Researcher: The target is a DUF4248 domain-containing protein from Bacteroidales, possibly just one domain of it, and the binder is an antibody Fv.

Target: MKQEDKAILYSFKQLSMRYSPDLQPDSASKQLMRWVMYHPDLKQKLENAGWHKGARRLTPLMVELIYDSLGEP

Starting design: VH: QVQLVQSGAEVKKPGSSVKVSCKASGGSFRRAGYSWVRQAPGQGLEWMGGIFLEEDEINYAQKFQGRVTITADESTSTAYMELSSLRSEDTAVYYCARSYGVTYNFKFWGQGTLVTVSS VL: DIVMTQSPDSLAVSLGERATINCKSSQSLFSSIDNAYGLAWYQQKPGQPPKLLIYWASIRYSGVPDRFSGSGSGTDFTLTISSLQAEDVAVYYCQQTLQLPLTFGQGTKVEIK

A model of the two together, with the target as the first chain:
Amino acid sequence: MKQEDKAILYSFKQLSMRYSPDLQPDSASKQLMRWVMYHPDLKQKLENAGWHKGARRLTPLMVELIYDSLGEP
Amino acid sequence: QVQLVQSGAEVKKPGSSVKVSCKASGGSFRRAGYSWVRQAPGQGLEWMGGIFLEEDEINYAQKFQGRVTITADESTSTAYMELSSLRSEDTAVYYCARSYGVTYNFKFWGQGTLVTVSS
Amino acid sequence: DIVMTQSPDSLAVSLGERATINCKSSQSLFSSIDNAYGLAWYQQKPGQPPKLLIYWASIRYSGVPDRFSGSGSGTDFTLTISSLQAEDVAVYYCQQTLQLPLTFGQGTKVEIK
Repeated sequence: MKQEDKAILYSFKQLSMRYSPDLQPDSASKQLMRWVMYHPDLKQKLENAGWHKGARRLTPLMVELIYDSLGEP
Repeated sequence: QVQLVQSGAEVKKPGSSVKVSCKASGGSFRRAGYSWVRQAPGQGLEWMGGIFLEEDEINYAQKFQGRVTITADESTSTAYMELSSLRSEDTAVYYCARSYGVTYNFKFWGQGTLVTVSS
Repeated sequence: DIVMTQSPDSLAVSLGERATINCKSSQSLFSSIDNAYGLAWYQQKPGQPPKLLIYWASIRYSGVPDRFSGSGSGTDFTLTISSLQAEDVAVYYCQQTLQLPLTFGQGTKVEIK
């Protein structure tokens, strides 16, 4: 069974709410985006993986990069 | 910090079964994948199977199909691997390994459980 | 099953010199969803579990020293230790993460010459 048959795309907003469960969804999204932009190299790693600012969906690779840089929510 | 703690070493007779536990702390138990990888003395690594609770998915390597059962108890954050019909060739260290979802990059490993199968 | 083959089986390198380990898969490890190669590298010292060094072929895991790097594409991959240190004496394994069953290379033992 190929990994491609199990591809799961993640919502940036849902991930943001997992990191900041006490914030409203839009505020949680802004908080996660701030952490991505302030991290020394996370933005560049995400862009190398095909991410762009404002993307609503994340690949498993992108989620791994976020978890490795910021810790799991 | 994520940590995986496995049950202690076991000595088993051929034909019996063993059940190894792997208790996870830190992170989300449900959103991670837990695989079992074994290593016979002086040998390489062999994936046996894995479980991913969020997707209700359990997969086994064909070599172990029918002898291995992988389960998890979400309430105790514990994954289990049971191997039946043990043979001397099953003597190995059994590791649990954790990945983020279905990507299978094993970022956290248990300390290993030595299972010795001898008469 | 995807067969993973490492070369060499063992390697002796002087302190401070470059160590190069090759890994070849029996089929492409490209993931179209992630636009990347499903290939990981692990280090294992005696009596210890493996430790992840590199994932997605070229991404260094958190806490791994800069002297470790991964490269390659398609079916051919390389782990490079740019300046071997005493603590790098270990067995190194590649692993494909693309499809089940997950498979590992046979290992490469790295020693100090």

Where do they meet?

Modeller: The site spans the target's N-terminal stretch, Arg18, and a region carrying Leu61, Tyr67 and the acidic Glu64, Asp68 and Glu72. All structures and outcomes here are computed, with no experimental confirmation. Numbering is sequential along each chain. Binder residues are marked VH or VL, and the rest are the target's. Each variant is compared with the baseline, the best design so far.

Researcher: What happens with VL Tyr55 to Phe and VL Leu98 to Ile?

Modeller: Predicted binding is unchanged, so the baseline stays. Phe still lies against Glu64 but lacks the hydroxyl that bonded to Asp68. Ile preserves the backbone hydrogen bond with Gln3.

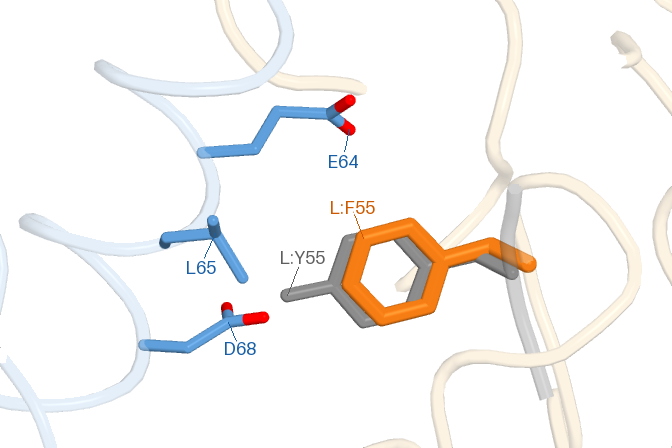
VL Tyr55 to Phe near Glu64 and Asp68, with the old side chain gray, the new orange and target residues blue. In every panel, a dashed line is a polar contact in that particular model; the discussion ignores those that don't recur across predictions.

Researcher: And VH Asn59 to Gly with VH Tyr104 to Phe?

Modeller: The modelled interface improves, and both swaps enter the baseline. Phe meets Gln3 as Tyr did, while neither Asn nor Gly has a lasting target contact. Nearby, VH Glu54 gains contact with Ile8 and a hydrogen bond to Tyr10. The loops may settle differently, but neither swap can be credited alone.

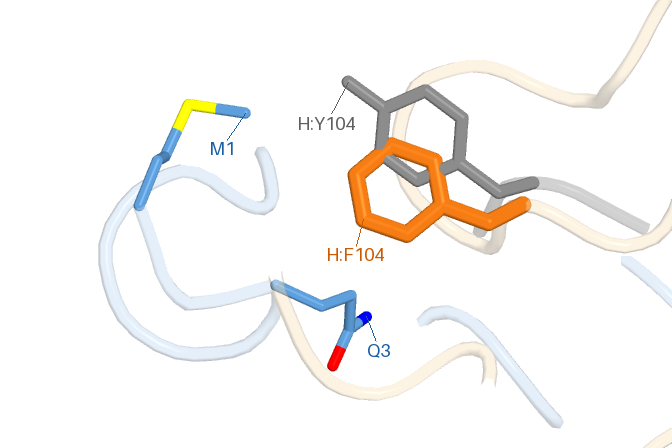
VH Tyr104 to Phe, with Met1 and Gln3.

Researcher: VL Ser32 to Glu?

Modeller: The predicted effect is neutral, so Ser stays. The backbone hydrogen bond to Glu4 survives while the side-chain one goes, suggesting that the latter contributes little.

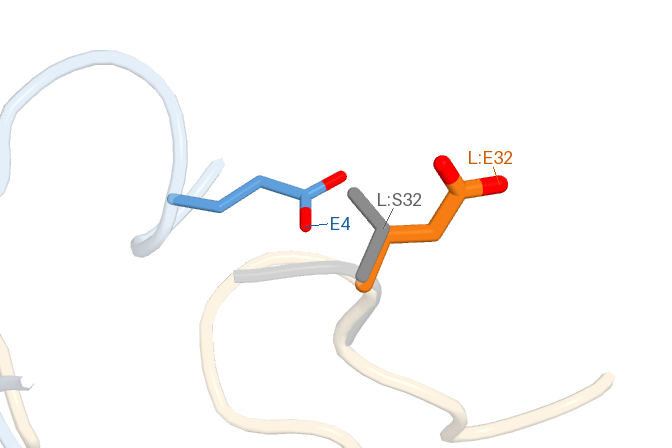
VL Ser32 to Glu beside Glu4.

Researcher: What about VH Arg98 to Lys and VH Tyr100 to Val?

Modeller: This variant is a poorer predicted binder. Lys maintains the salt bridge to Glu72. Val touches Tyr67 and Glu72 but loses the ring's contact with Glu64, so it may cover that helix less well.

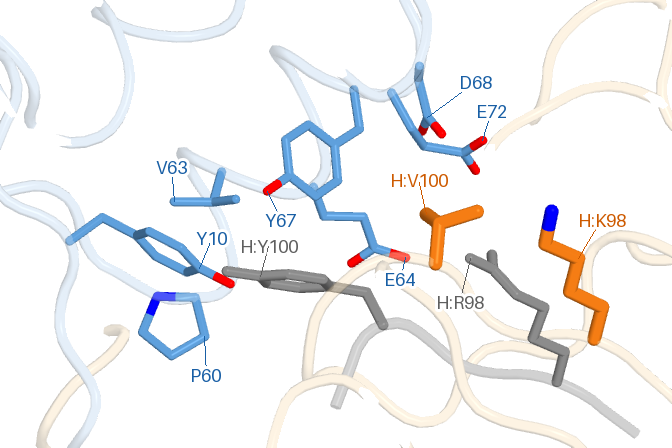
VH Arg98 to Lys and Tyr100 to Val, with Glu64, Tyr67 and Glu72.

Researcher: VH Tyr100 to Arg, alone?

Modeller: Predicted binding is weaker. Arg bonds to the Pro60 backbone and rests against Val63 and Tyr67, but gives up Glu64. Despite the nearby acids, a positive charge apparently cannot replace the tyrosine's fit.

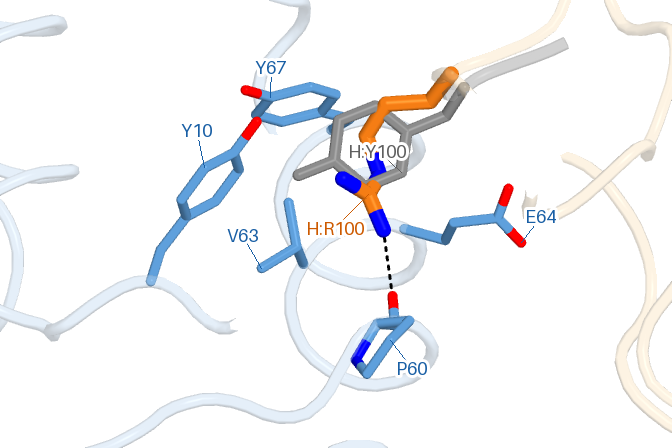
VH Tyr100 to Arg among Pro60, Val63, Glu64 and Tyr67.

Researcher: VH Tyr100 to Phe together with VH Lys107 to Ile?

Modeller: Predicted binding is greatly reduced. The variant cannot be placed reliably, so its contacts are unknown. Ile cannot form Lys's salt bridges to Glu64 and Asp68, a plausible cause, though Phe's missing hydroxyl could also matter.

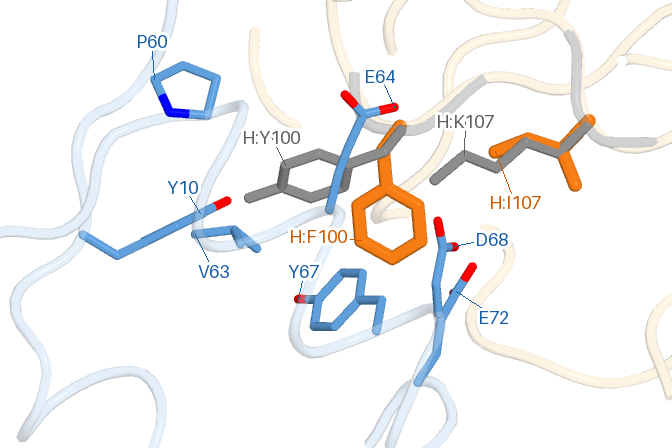
VH Tyr100 to Phe and Lys107 to Ile, overlaid on the baseline pose near Glu64, Tyr67 and Asp68.

Researcher: How about VH Thr103 to Asn and VL Ile33 to Asn?

Modeller: Predicted binding is about the same, and neither is kept. The VH Asn retains the hydrogen bond to Glu64 and adds others to Gln3 and the Pro60 backbone. The VL Asn trades contact with Thr59 for a bond to the Glu4 backbone. These bonds may only repay the cost of displacing water.

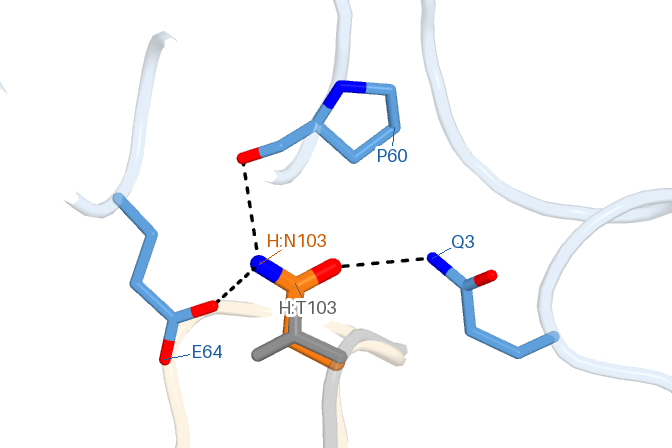
VH Thr103 to Asn, with Gln3, Pro60 and Glu64.

Researcher: VH Val102 to His and VL Tyr61 to Lys?

Modeller: The modelled interface deteriorates. Val sat against Gln3 and Ala7, whereas His leans on Lys6 and bonds to Gln3 through its backbone. The new Lys only grazes Asp68, where Tyr rested. Salt bridges from VH Glu54 to Arg18 and VH Lys107 to Glu64 also disappear, which may explain the decline.

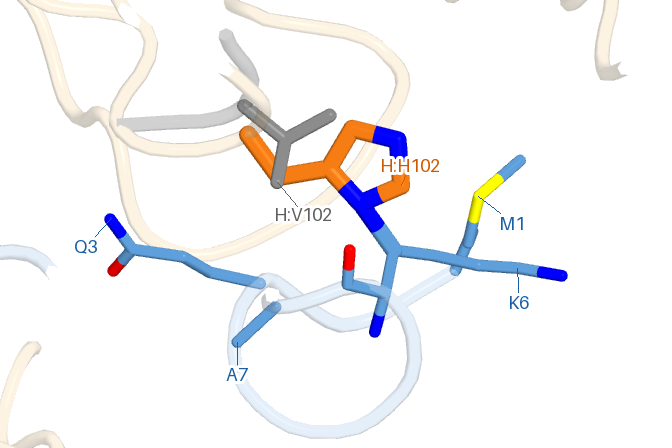
VH Val102 to His near Gln3, Lys6 and Ala7.

Researcher: VH Glu54 to Leu with VH Val102 to Gln?

Modeller: The predicted effect is strongly negative. Leu cannot reproduce Glu's salt bridge to Arg18 or hydrogen bond to Tyr10, and Gln loses Val's contacts with Gln3 and Ala7. Neither engages the target consistently, so either could be responsible.

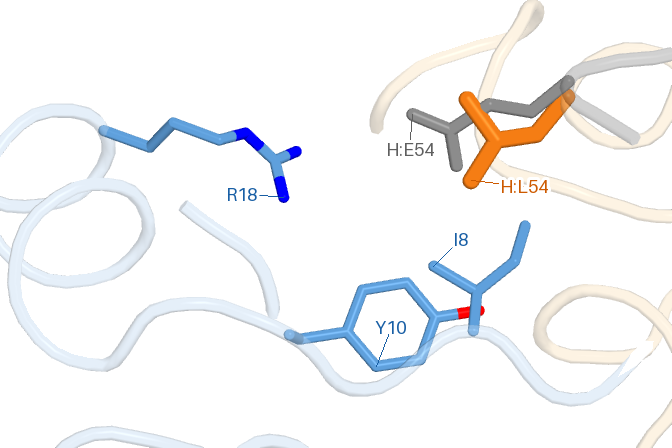
VH Glu54 to Leu, with Ile8, Tyr10 and Arg18.

Researcher: What of VH Glu55 to Gly and VH Phe104 back to Tyr?

Modeller: Predicted binding is reduced. These positions lose their respective contacts with Ile8 and Gln3, and VH Glu57 loses its salt bridge to Lys6. Tyr reached Gln3 in the starting design, so its behaviour seems to depend on its surroundings, perhaps loosened here by glycine.

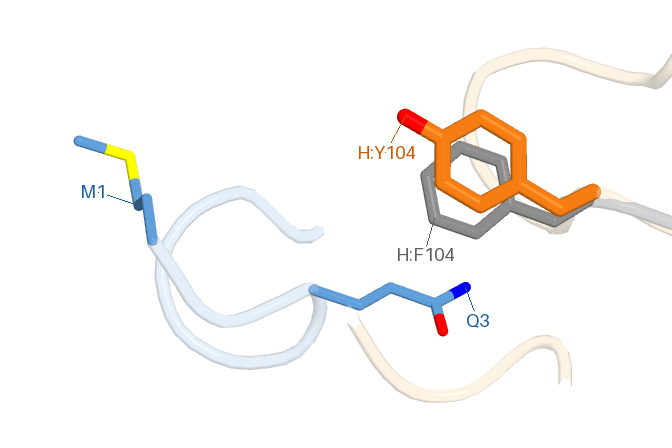
VH Phe104 to Tyr near Met1 and Gln3.

Researcher: VH Val102 to Lys and VL Ser31 to His?

Modeller: That gives a poorer predicted binder. Lys loses Val's hold on Gln3 and Ala7, possibly repelled by target Lys6. The VL position stays peripheral, brushing Asp5 instead of Gln3 and Glu4.

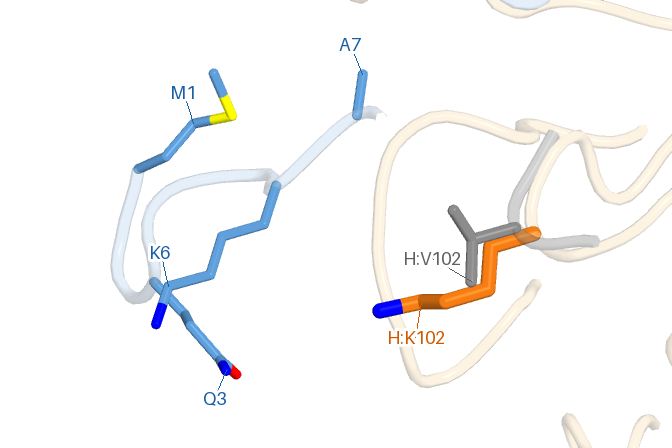
VH Val102 to Lys, with Gln3, Lys6 and Ala7.

Researcher: VL Trp56 to Leu?

Modeller: Predicted binding is much weaker. Leu still touches Leu61 but has no ring NH to donate a hydrogen bond to Glu64. VH Tyr100 also loses Glu64, and VL Asp34 its bond to the Leu61 backbone, suggesting that the bulky indole supports neighbouring contacts too.

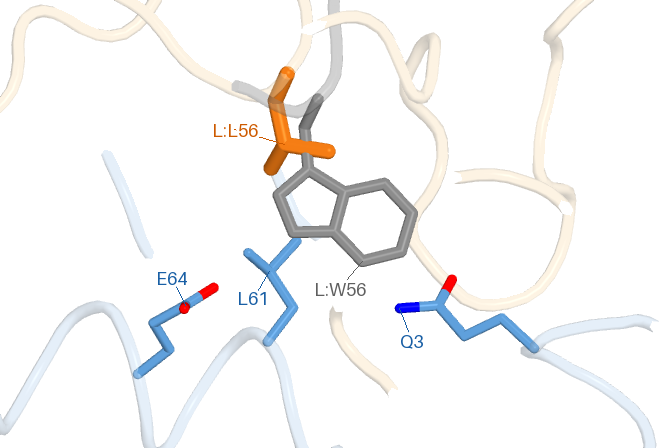
VL Trp56 to Leu beside Leu61 and Glu64.

Researcher: And VL Leu98 to Tyr?

Modeller: Predicted binding is unchanged, so Leu stays. Tyr adds contact with Lys2 and preserves the backbone bond to Gln3. As with Ile earlier, the main chain seems to be what counts.

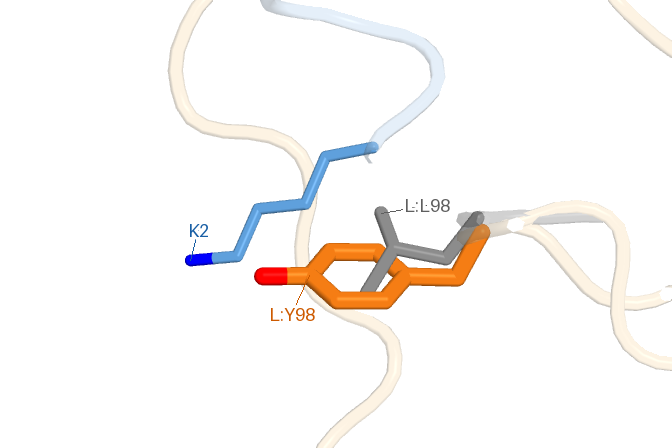
VL Leu98 to Tyr beside Lys2.

Researcher: VH Tyr100 to His with VL Ser32 to Thr?

Modeller: The predicted effect is negative. Local contacts don't explain it: His retains Glu64 and Tyr67 and adds a bond to Glu72, while Thr keeps Ser's bonds to Glu4. Farther away, VH Glu54 loses its salt bridge to Arg18, which may contribute.

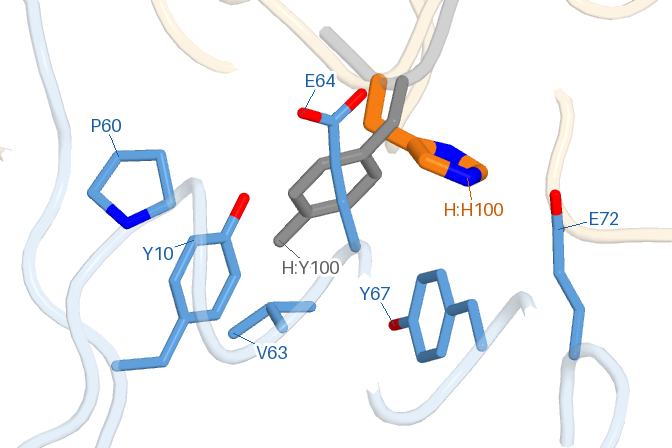
VH Tyr100 to His, with Glu64, Tyr67 and Glu72.

Researcher: VH Glu57 to Trp and VL Leu100 to Ala?

Modeller: The modelled interface deteriorates. Trp still touches Met1 but forfeits the salt bridge to Lys6. Ala keeps the backbone bond to Met1 without Leu's side-chain packing. Either loss could matter.

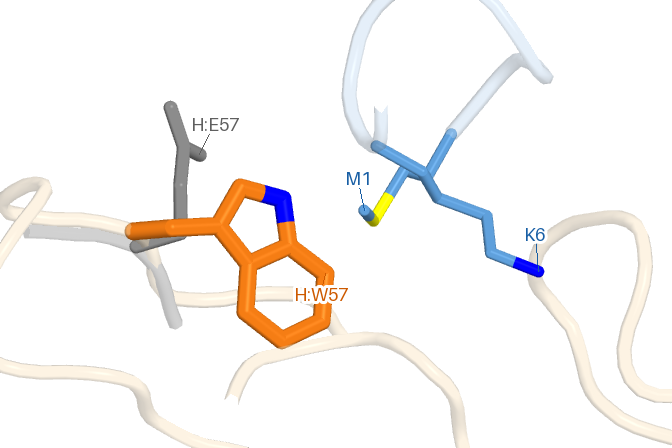
VH Glu57 to Trp near Met1 and Lys6.

Researcher: What about VL Asp34 to Asn?

Modeller: Predicted binding is stronger, and the swap joins the baseline. Asn keeps the bond to the Leu61 backbone and exchanges Thr59 for Gln3 as a hydrogen-bond partner. The backbones of VH Val102 and VH Thr103 also gain bonds to Gln3. A neutral amide, able to donate as well as accept, probably suits this acid-rich site better.

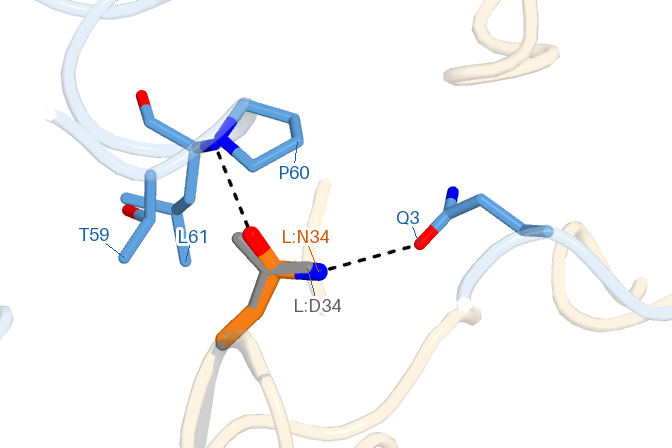
VL Asp34 to Asn among Gln3, Thr59 and Leu61.

Researcher: VL Ile33 to Thr and VL Tyr61 to Ser?

Modeller: Predicted binding is improved, and both are kept. Where Ile simply rested against Glu4, Thr bonds to it through backbone and hydroxyl, and touches Ile8. Ser largely gives up Tyr's contact with Asp68, while VH Glu55 gains a salt bridge to Lys6. The new polar contacts may explain the gain, but the swaps' contributions cannot be separated.

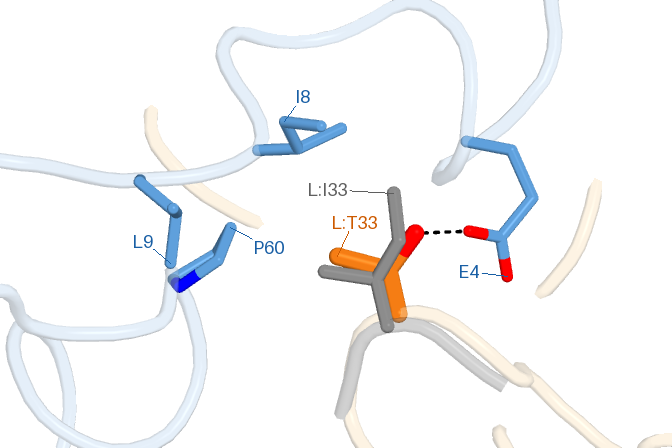
VL Ile33 to Thr, with Glu4 and Ile8.

Researcher: Which design is best overall?

Modeller: This latest variant, a far better predicted binder than the start, with a confidently modelled interface. It carries VH Gly59, VH Phe104, VL Thr33, VL Asn34 and VL Ser61.

Final design: VH: QVQLVQSGAEVKKPGSSVKVSCKASGGSFRRAGYSWVRQAPGQGLEWMGGIFLEEDEIGYAQKFQGRVTITADESTSTAYMELSSLRSEDTAVYYCARSYGVTFNFKFWGQGTLVTVSS VL: DIVMTQSPDSLAVSLGERATINCKSSQSLFSSTNNAYGLAWYQQKPGQPPKLLIYWASIRSSGVPDRFSGSGSGTDFTLTISSLQAEDVAVYYCQQTLQLPLTFGQGTKVEIK

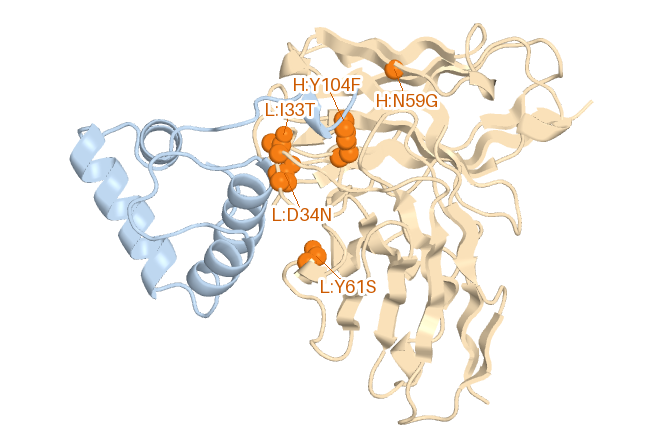
The final complex, with the target pale blue, the binder pale orange and changed side chains as orange spheres.

Researcher: So what does this target want from a binder?

Modeller: Along the target's acidic helix, the predictions favor aromatic side chains, specifically VL Trp56 and VH Tyr100, each supported by a single swap. They also favor neutral VL Asn34 over Asp beside Leu61. Positive VH Lys107 and VH Arg98 pair with Asp68 and Glu72, though neither was changed alone.

At the target's N-terminal stretch, paired swaps point more tentatively to compact, nonpolar VH Val102, aromatic VH Phe104 and a hydroxyl at VL Thr33. They also favor keeping the acidic loop of VH Glu54, Glu55 and Glu57, although its partners shift and only VH Glu55 ends with a salt bridge. VL Ser32 and VL Leu98 bond through their backbones and tolerate the replacements tried.

The predictions argue against shrinking VL Trp56, replacing VH Tyr100, removing those charges, or putting larger polar residues at VH Val102. Added hydrogen bonds alone do not guarantee stronger predicted binding.